The target is a bacterial serine/threonine protein kinase, possibly a single domain of it: MDELQLQELIRKTNEELRPNLNLESVDPHNPVVINHYPTPWQKVGTGNYAAVFSHPEYEKVVVKIYAPGRDGFEEEKEVYERLGKHPAYSQCFYAENNCLILKRLKGITLYDSVNQGLKIPKQVIKDIDDALDYAREQGLFPHDVHGKNVMMWEGRGYVVDVSDFLKLESCSAWKNLKTAYYWLYRPILSPLNLKIPDLLLDGVRSSYRFSRSLLDFERK

The starting binder is a 125-residue nanobody: QVQLVESGGGLVQTGGSLRLSCAASGRIFRRALMGWFRQAPGKEREFVSSINGANGLEFYANSVKGRFTISRDNAKNTVYLQMNSLKAEDTAVYYCAARNSSFVLLSEESYVDYWGQGTQVTVSS

The two are predicted to dock like this:
Amino acid sequence: MDELQLQELIRKTNEELRPNLNLESVDPHNPVVINHYPTPWQKVGTGNYAAVFSHPEYEKVVVKIYAPGRDGFEEEKEVYERLGKHPAYSQCFYAENNCLILKRLKGITLYDSVNQGLKIPKQVIKDIDDALDYAREQGLFPHDVHGKNVMMWEGRGYVVDVSDFLKLESCSAWKNLKTAYYWLYRPILSPLNLKIPDLLLDGVRSSYRFSRSLLDFERK
Amino acid sequence: QVQLVESGGGLVQTGGSLRLSCAASGRIFRRALMGWFRQAPGKEREFVSSINGANGLEFYANSVKGRFTISRDNAKNTVYLQMNSLKAEDTAVYYCAARNSSFVLLSEESYVDYWGQGTQVTVSS
Repeated sequence: MDELQLQELIRKTNEELRPNLNLESVDPHNPVVINHYPTPWQKVGTGNYAAVFSHPEYEKVVVKIYAPGRDGFEEEKEVYERLGKHPAYSQCFYAENNCLILKRLKGITLYDSVNQGLKIPKQVIKDIDDALDYAREQGLFPHDVHGKNVMMWEGRGYVVDVSDFLKLESCSAWKNLKTAYYWLYRPILSPLNLKIPDLLLDGVRSSYRFSRSLLDFERK
Repeated sequence: QVQLVESGGGLVQTGGSLRLSCAASGRIFRRALMGWFRQAPGKEREFVSSINGANGLEFYANSVKGRFTISRDNAKNTVYLQMNSLKAEDTAVYYCAARNSSFVLLSEESYVDYWGQGTQVTVSS
């Protein structure tokens, strides 16, 4: 992406997307609600504080917009400043006014991979584990790294949501996922080619997020 | 109290090369966006190139793509502009520029927080 393309995408974001975007955070424990967004913009995903969009003329990047009144933008900007350039992470091209323009990562989340019965190679787990070690080396605290925040593409692992990497509180999400991978997924679920239903996966995530919410609430 | 000090300007023949340097001193954000502008006689100052201090992302004006290369030595807090295949239209005063932030644009001179004094580059046939 060159400077003129980035300038044009920023302009389109400010003139097309943001004025016609209705984005609401009703409950901080659940993804934000997108009530309206303009054509030709496409929804890529939602988290608890922000929504992610793409534009068909700029397919290699995404635009992440924080919901009004939600914290986290300046923290995520600082995280990308410390991460610099690393193959398992996105790159930040622009960060102003609660808007980030990020390199689009290809692939499928580990959550969706398990849900669909796709094989998850050991290399993916190693790549993500190494990426978290790298983040620690950059003075970050990998946090909230769970199945919807990690991806695989062509046998390699990636970390997609780093917004909580400045939180100092401990988090066991990735340790628990690795334990489940080696003790349950590889010996039992993968050989039987089993698909994990959304209800079961959502129940596990809800229990984890509830525990995390109690820790975050105490910090306030 | 940030100072940007350029060096490496001079006279060169068409097709030649020059390497500009910009050393930053004082309390500048270590990951700041740094780059180069130029001003030819009778023209407005225009963007040439920038480099992001956090991830090394480089941008170039279309007029210099493939001929100029920007680089940064983080240990020396110094930015370089390698100018190859120089043309008469590259004759200008070249200014080092910095924004005290990362992940922003260096597209307009009004956004620049710190300027160097400028160094003359003259390309003759």

The site on the target combines an N-terminal segment (Met1 to Ile10), a helix bearing Lys77, Tyr80 and Glu81, loop residues including Gly84, Gln91 and Cys92, and a strand from Phe93 to Glu96. Both chains are numbered sequentially, without an antibody numbering scheme. Every structure and binding outcome here is computed, and none is measured. Each candidate carries one replacement in the parent, the best nanobody so far.

The first candidate is Phe103Leu, in CDR3. The phenylalanine lies against target Tyr80, Glu81, Cys92, Tyr94 and Ala95, and its backbone hydrogen-bonds to that of Ala95. The candidate is predicted to bind far worse and is dropped. No reliable pose emerges, but leucine may be too small to cover this surface.

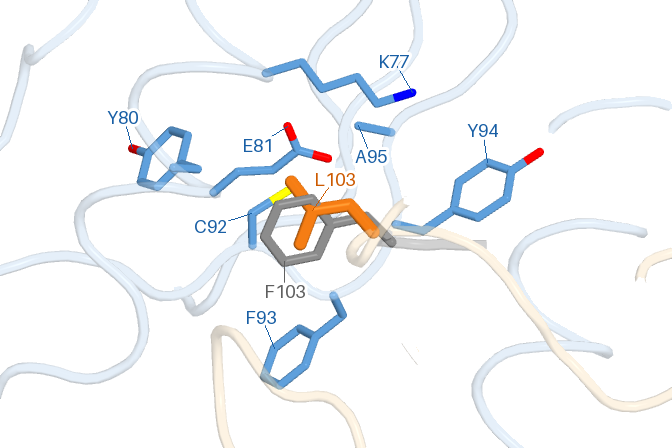
Phe103Leu, with the old side chain in gray, the new in orange, and target residues including Tyr80, Glu81 and Ala95 in blue. Dashes in these pictures mark polar contacts in a single prediction; a bond that most other predictions lack is treated as absent in the text.

Phe103Met offers the same target residues a flexible, sulfur-containing side chain. It is expected to hurt greatly, so the parent stands. Again the binder cannot be placed with confidence, which suggests that hydrophobicity alone cannot substitute for a broad, flat ring.

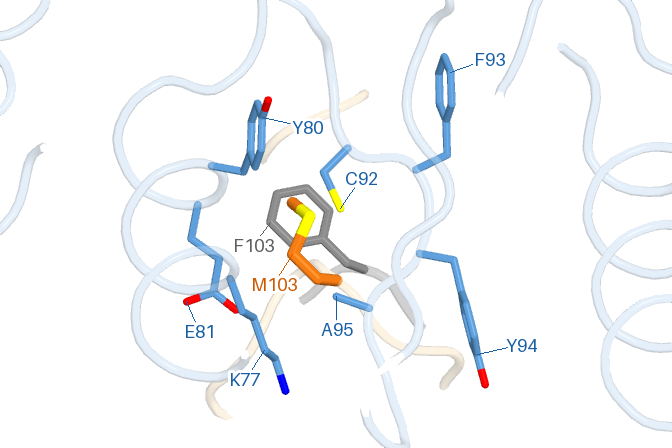
Phe103Met beside target Tyr80, Glu81 and Cys92 to Ala95.

Ser101Asp replaces a CDR3 serine that hydrogen-bonds to target Lys77. This candidate is a better predicted binder and becomes the parent. Asp101 forms a salt bridge with Lys77, and binder Ser107 gains a hydrogen bond to target Glu3. Attraction to the lysine probably outweighs repulsion from the target's nearby Glu81.

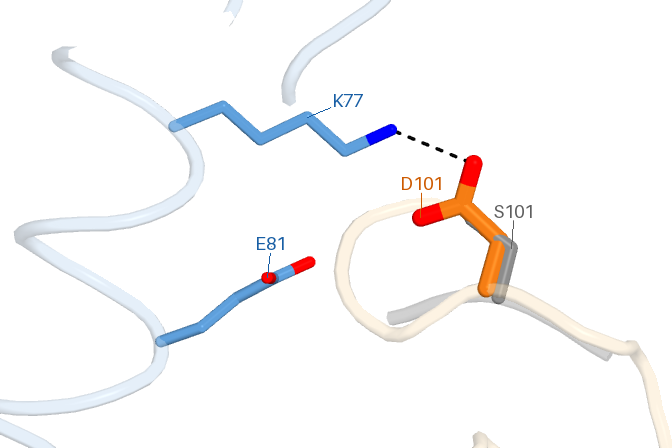
Ser101Asp with target Lys77 and Glu81.

Ser102Asp alters the next serine, which hydrogen-bonds to target Glu81. Predicted binding is much worse, and the serine stays. The pose is uncertain, but exchanging a hydrogen-bond donor for a carboxylate next to both Glu81 and binder Asp101 plausibly crowds negative charges together.

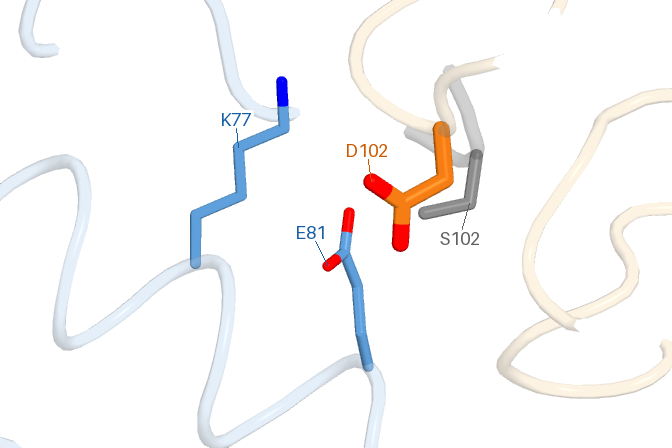
Ser102Asp, laid onto the parent's pose, with target Lys77 and Glu81.

In CDR2, Phe59Arg replaces a ring that rests on target Asp2, Glu3 and Leu6. The result is a poorer predicted binder and is set aside. Arg59 touches Glu3 and forms a salt bridge with it but leaves Asp2 and Leu6. Binder Leu106 gains a backbone hydrogen bond to Glu3, while Ser102 loses its bond to target Glu81. The charge pair apparently fails to repay the lost nonpolar contact.

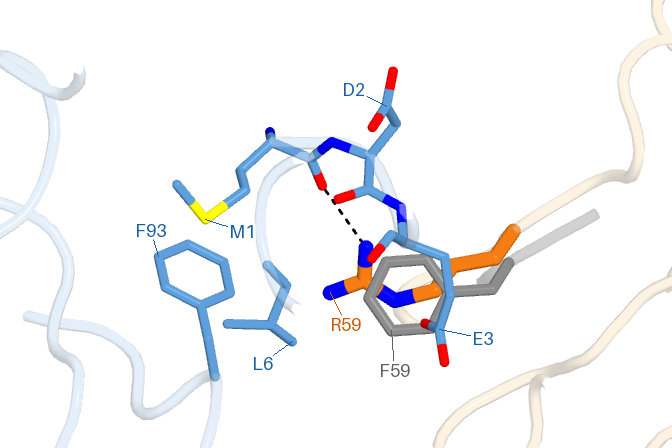
Phe59Arg with target Asp2, Glu3 and Leu6.

Asn55Gln lengthens a CDR2 side chain that touches target Gly84 and Gln91 and hydrogen-bonds to the Cys92 backbone. It is expected to hurt severely and is not kept. Gln55 retains these contacts and adds hydrogen bonds to the Tyr80 and Gly84 backbones, while binder Val104 parts from target Glu96. The contacts do not readily explain so large a loss.

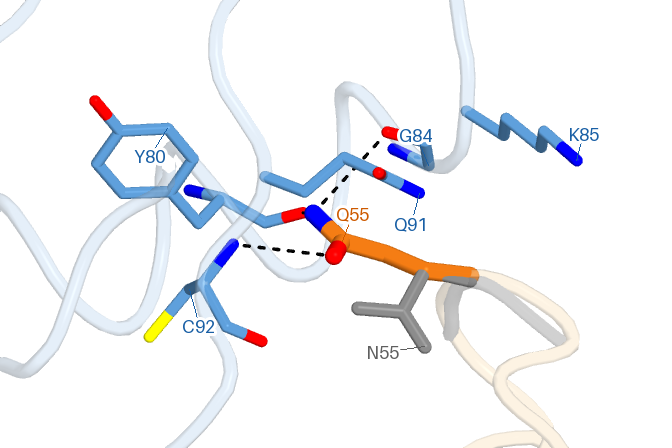
Asn55Gln with target Tyr80, Gly84, Gln91 and Cys92.

Arg31Trp changes CDR1, where the arginine forms a salt bridge with target Glu78, hydrogen-bonds to the Glu81 backbone, and lies against Glu81 and the like-charged Arg82. The candidate is predicted to bind worse, so arginine remains. Trp31 touches only Glu81, and binder Asn55 trades its contact with target Gly84 for a backbone hydrogen bond with Gln91. Losing the arginine's polar interactions with the helix is the likely cost.

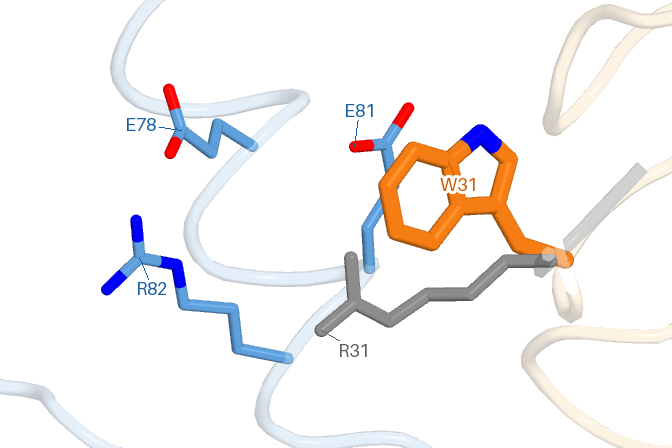
Arg31Trp with target Glu78, Glu81 and Arg82.

Leu57Ile moves the branch point of a CDR2 side chain that leans on target Phe93. This replacement is expected to help and is carried forward. Ile57 still meets Phe93, and binder Asn55 loses contact with target Gln91. Isoleucine may fit the ring better, although the contacts reveal no clear reason.

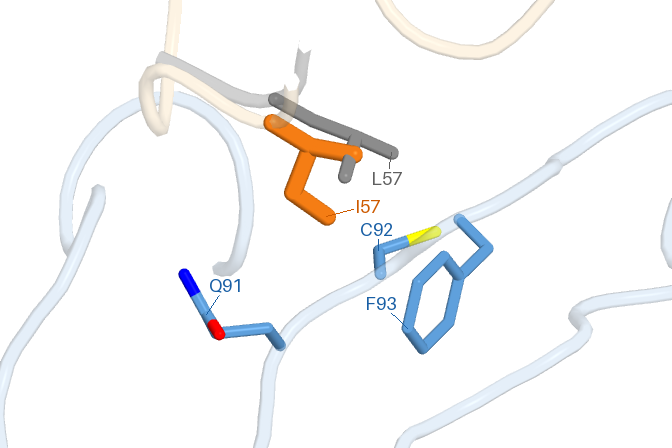
Leu57Ile with target Gln91, Cys92 and Phe93.

Ala54Asp introduces a charge where a CDR2 methyl group touches target Glu81. It gives a far poorer predicted binder, and the parent is retained. No dependable pose is found; repulsion from Glu81, added bulk, or both could be responsible.

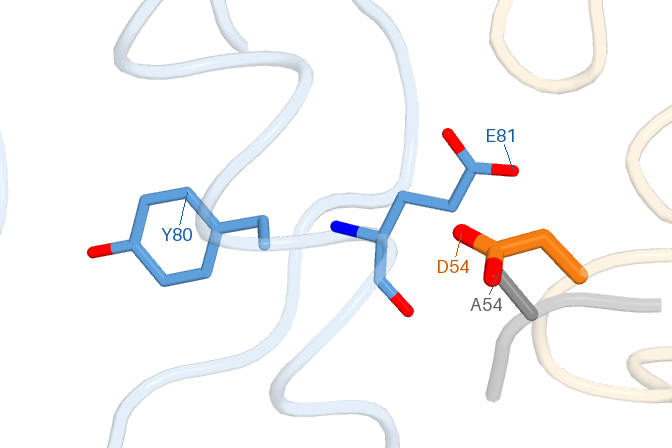
Ala54Asp with target Tyr80 and Glu81.

Ser107Arg replaces a CDR3 serine that sits against target Glu3 and makes both backbone and side-chain hydrogen bonds with it. The candidate is predicted to bind much worse and is discarded. Arg107 only grazes target Glu3 and Gln7. Despite its complementary charge, arginine seems too long to reproduce the serine's close approach.

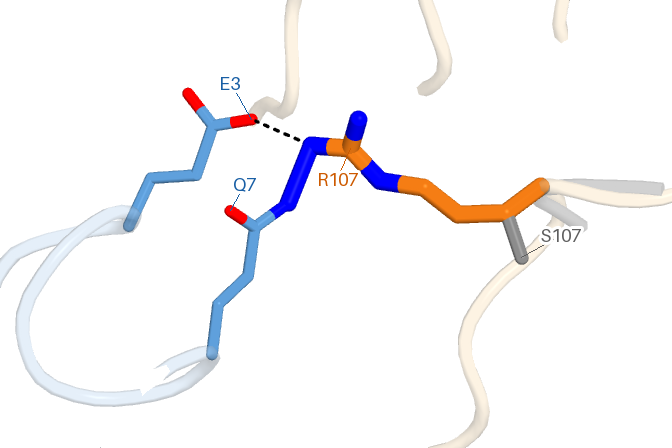
Ser107Arg, with the parent laid onto the new pose, beside target Glu3 and Gln7.

Tyr111Arg alters a CDR3 residue that has no consistent contact with the target. Predicted binding improves, making this candidate the parent. Arg111 forms a salt bridge with target Glu96, while at target Glu3 the binder's framework Phe47 gains a packing contact and Ser107 loses one. The benefit probably comes from adding a charge pair at a position with no steady contact to sacrifice.

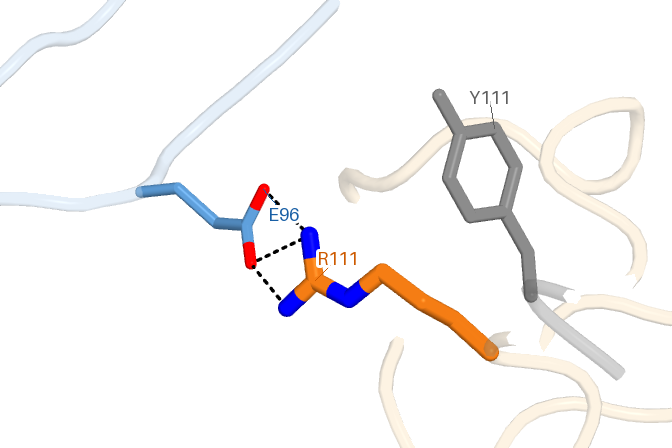
Tyr111Arg with target Glu96.

Asn55Phe puts a ring in place of the amide that touches target Gly84 and hydrogen-bonds to the Cys92 backbone. It is expected to hurt greatly, and asparagine stays. Phe55 contacts Gly84, Lys85, Gln91 and Cys92 without that bond. Binder Arg31 also stops packing against target Glu81, and Ser107 loses a hydrogen bond to target Glu3. Taken with the glutamine result, this suggests that the loop suits a short polar side chain.

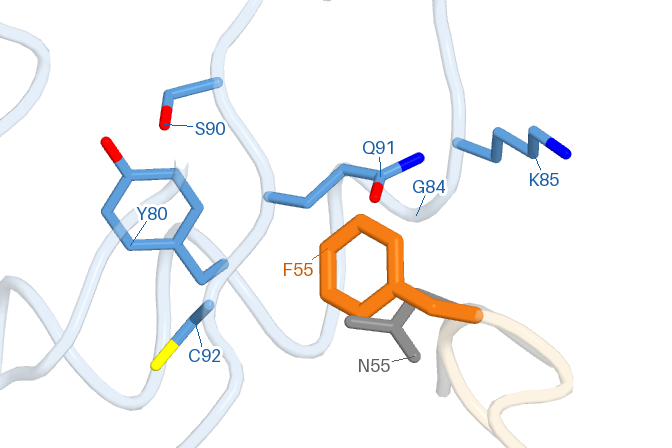
Asn55Phe with target Gly84, Lys85, Gln91 and Cys92.

Phe103Leu recurs in the current parent, where the phenylalanine touches target Lys77 as well as Tyr80, Glu81, Cys92, Tyr94 and Ala95. It is again a far poorer predicted binder and is not adopted. This time a pose is available: leucine preserves the backbone bond to Ala95 but reaches neither Tyr80 nor Tyr94. The ring's contacts with these tyrosines therefore seem important.

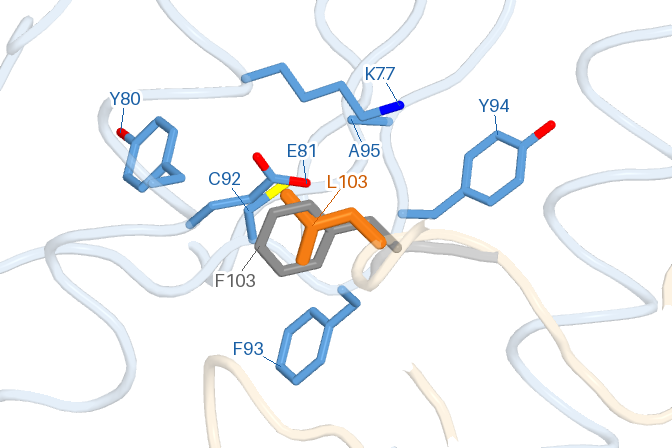
Phe103Leu in the current parent, with target residues including Lys77, Tyr80, Tyr94 and Ala95.

Ile57Thr places a smaller, polar side chain where isoleucine now touches target Gln91 and Phe93. The candidate is predicted to bind worse, leaving the parent unchanged. Thr57 scarcely reaches either residue. Since threonine branches as isoleucine does, branching alone appears insufficient without nonpolar bulk.

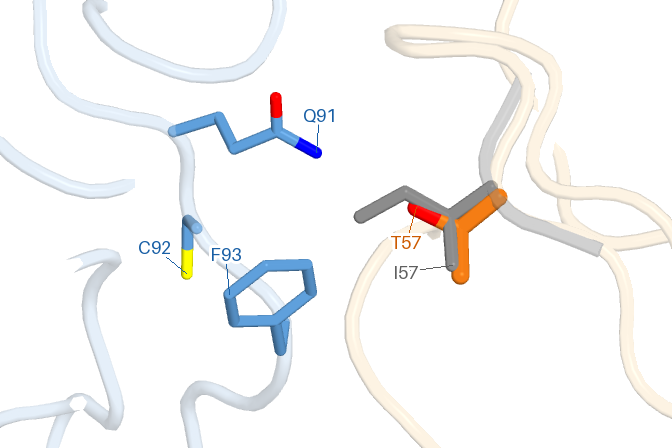
Ile57Thr with target Gln91, Cys92 and Phe93.

The best design combines Leu57Ile, Ser101Asp and Tyr111Arg. Its interface is modelled with confidence, and it is predicted to bind far better than the starting nanobody.

Its sequence is: QVQLVESGGGLVQTGGSLRLSCAASGRIFRRALMGWFRQAPGKEREFVSSINGANGIEFYANSVKGRFTISRDNAKNTVYLQMNSLKAEDTAVYYCAARNDSFVLLSEESRVDYWGQGTQVTVSS

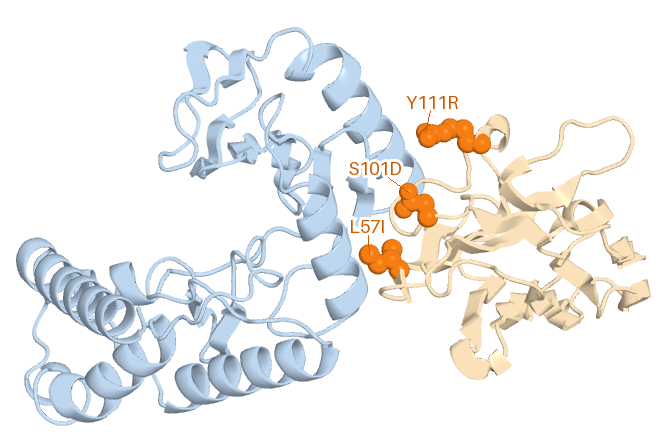
The final complex, with the target pale blue, the binder pale orange and the replaced side chains as orange spheres.

Against this target, the predictions favor a binder anchored by an aromatic ring at 103, spanning the target's Tyr80 helix and Tyr94 strand. They also favor nonpolar bulk in CDR2, with isoleucine at 57 against target Phe93 and phenylalanine at 59 against the N-terminal segment. Around these, complementary charges pair binder Asp101 with target Lys77 and binder Arg111 with target Glu96, while arginine at 31 supplies polar contact with the helix. Short polar side chains are preferred at close range: asparagine at 55 for the target's Cys92 backbone and serine at 107 for its Glu3.

The predictions disfavor aspartate at binder positions 54 and 102, which face target Glu81, larger side chains at 55 and 107, and aliphatic substitutes at 103. A new salt bridge is expected to help where little is given up for it, and to hurt where, as at 59, it costs established packing.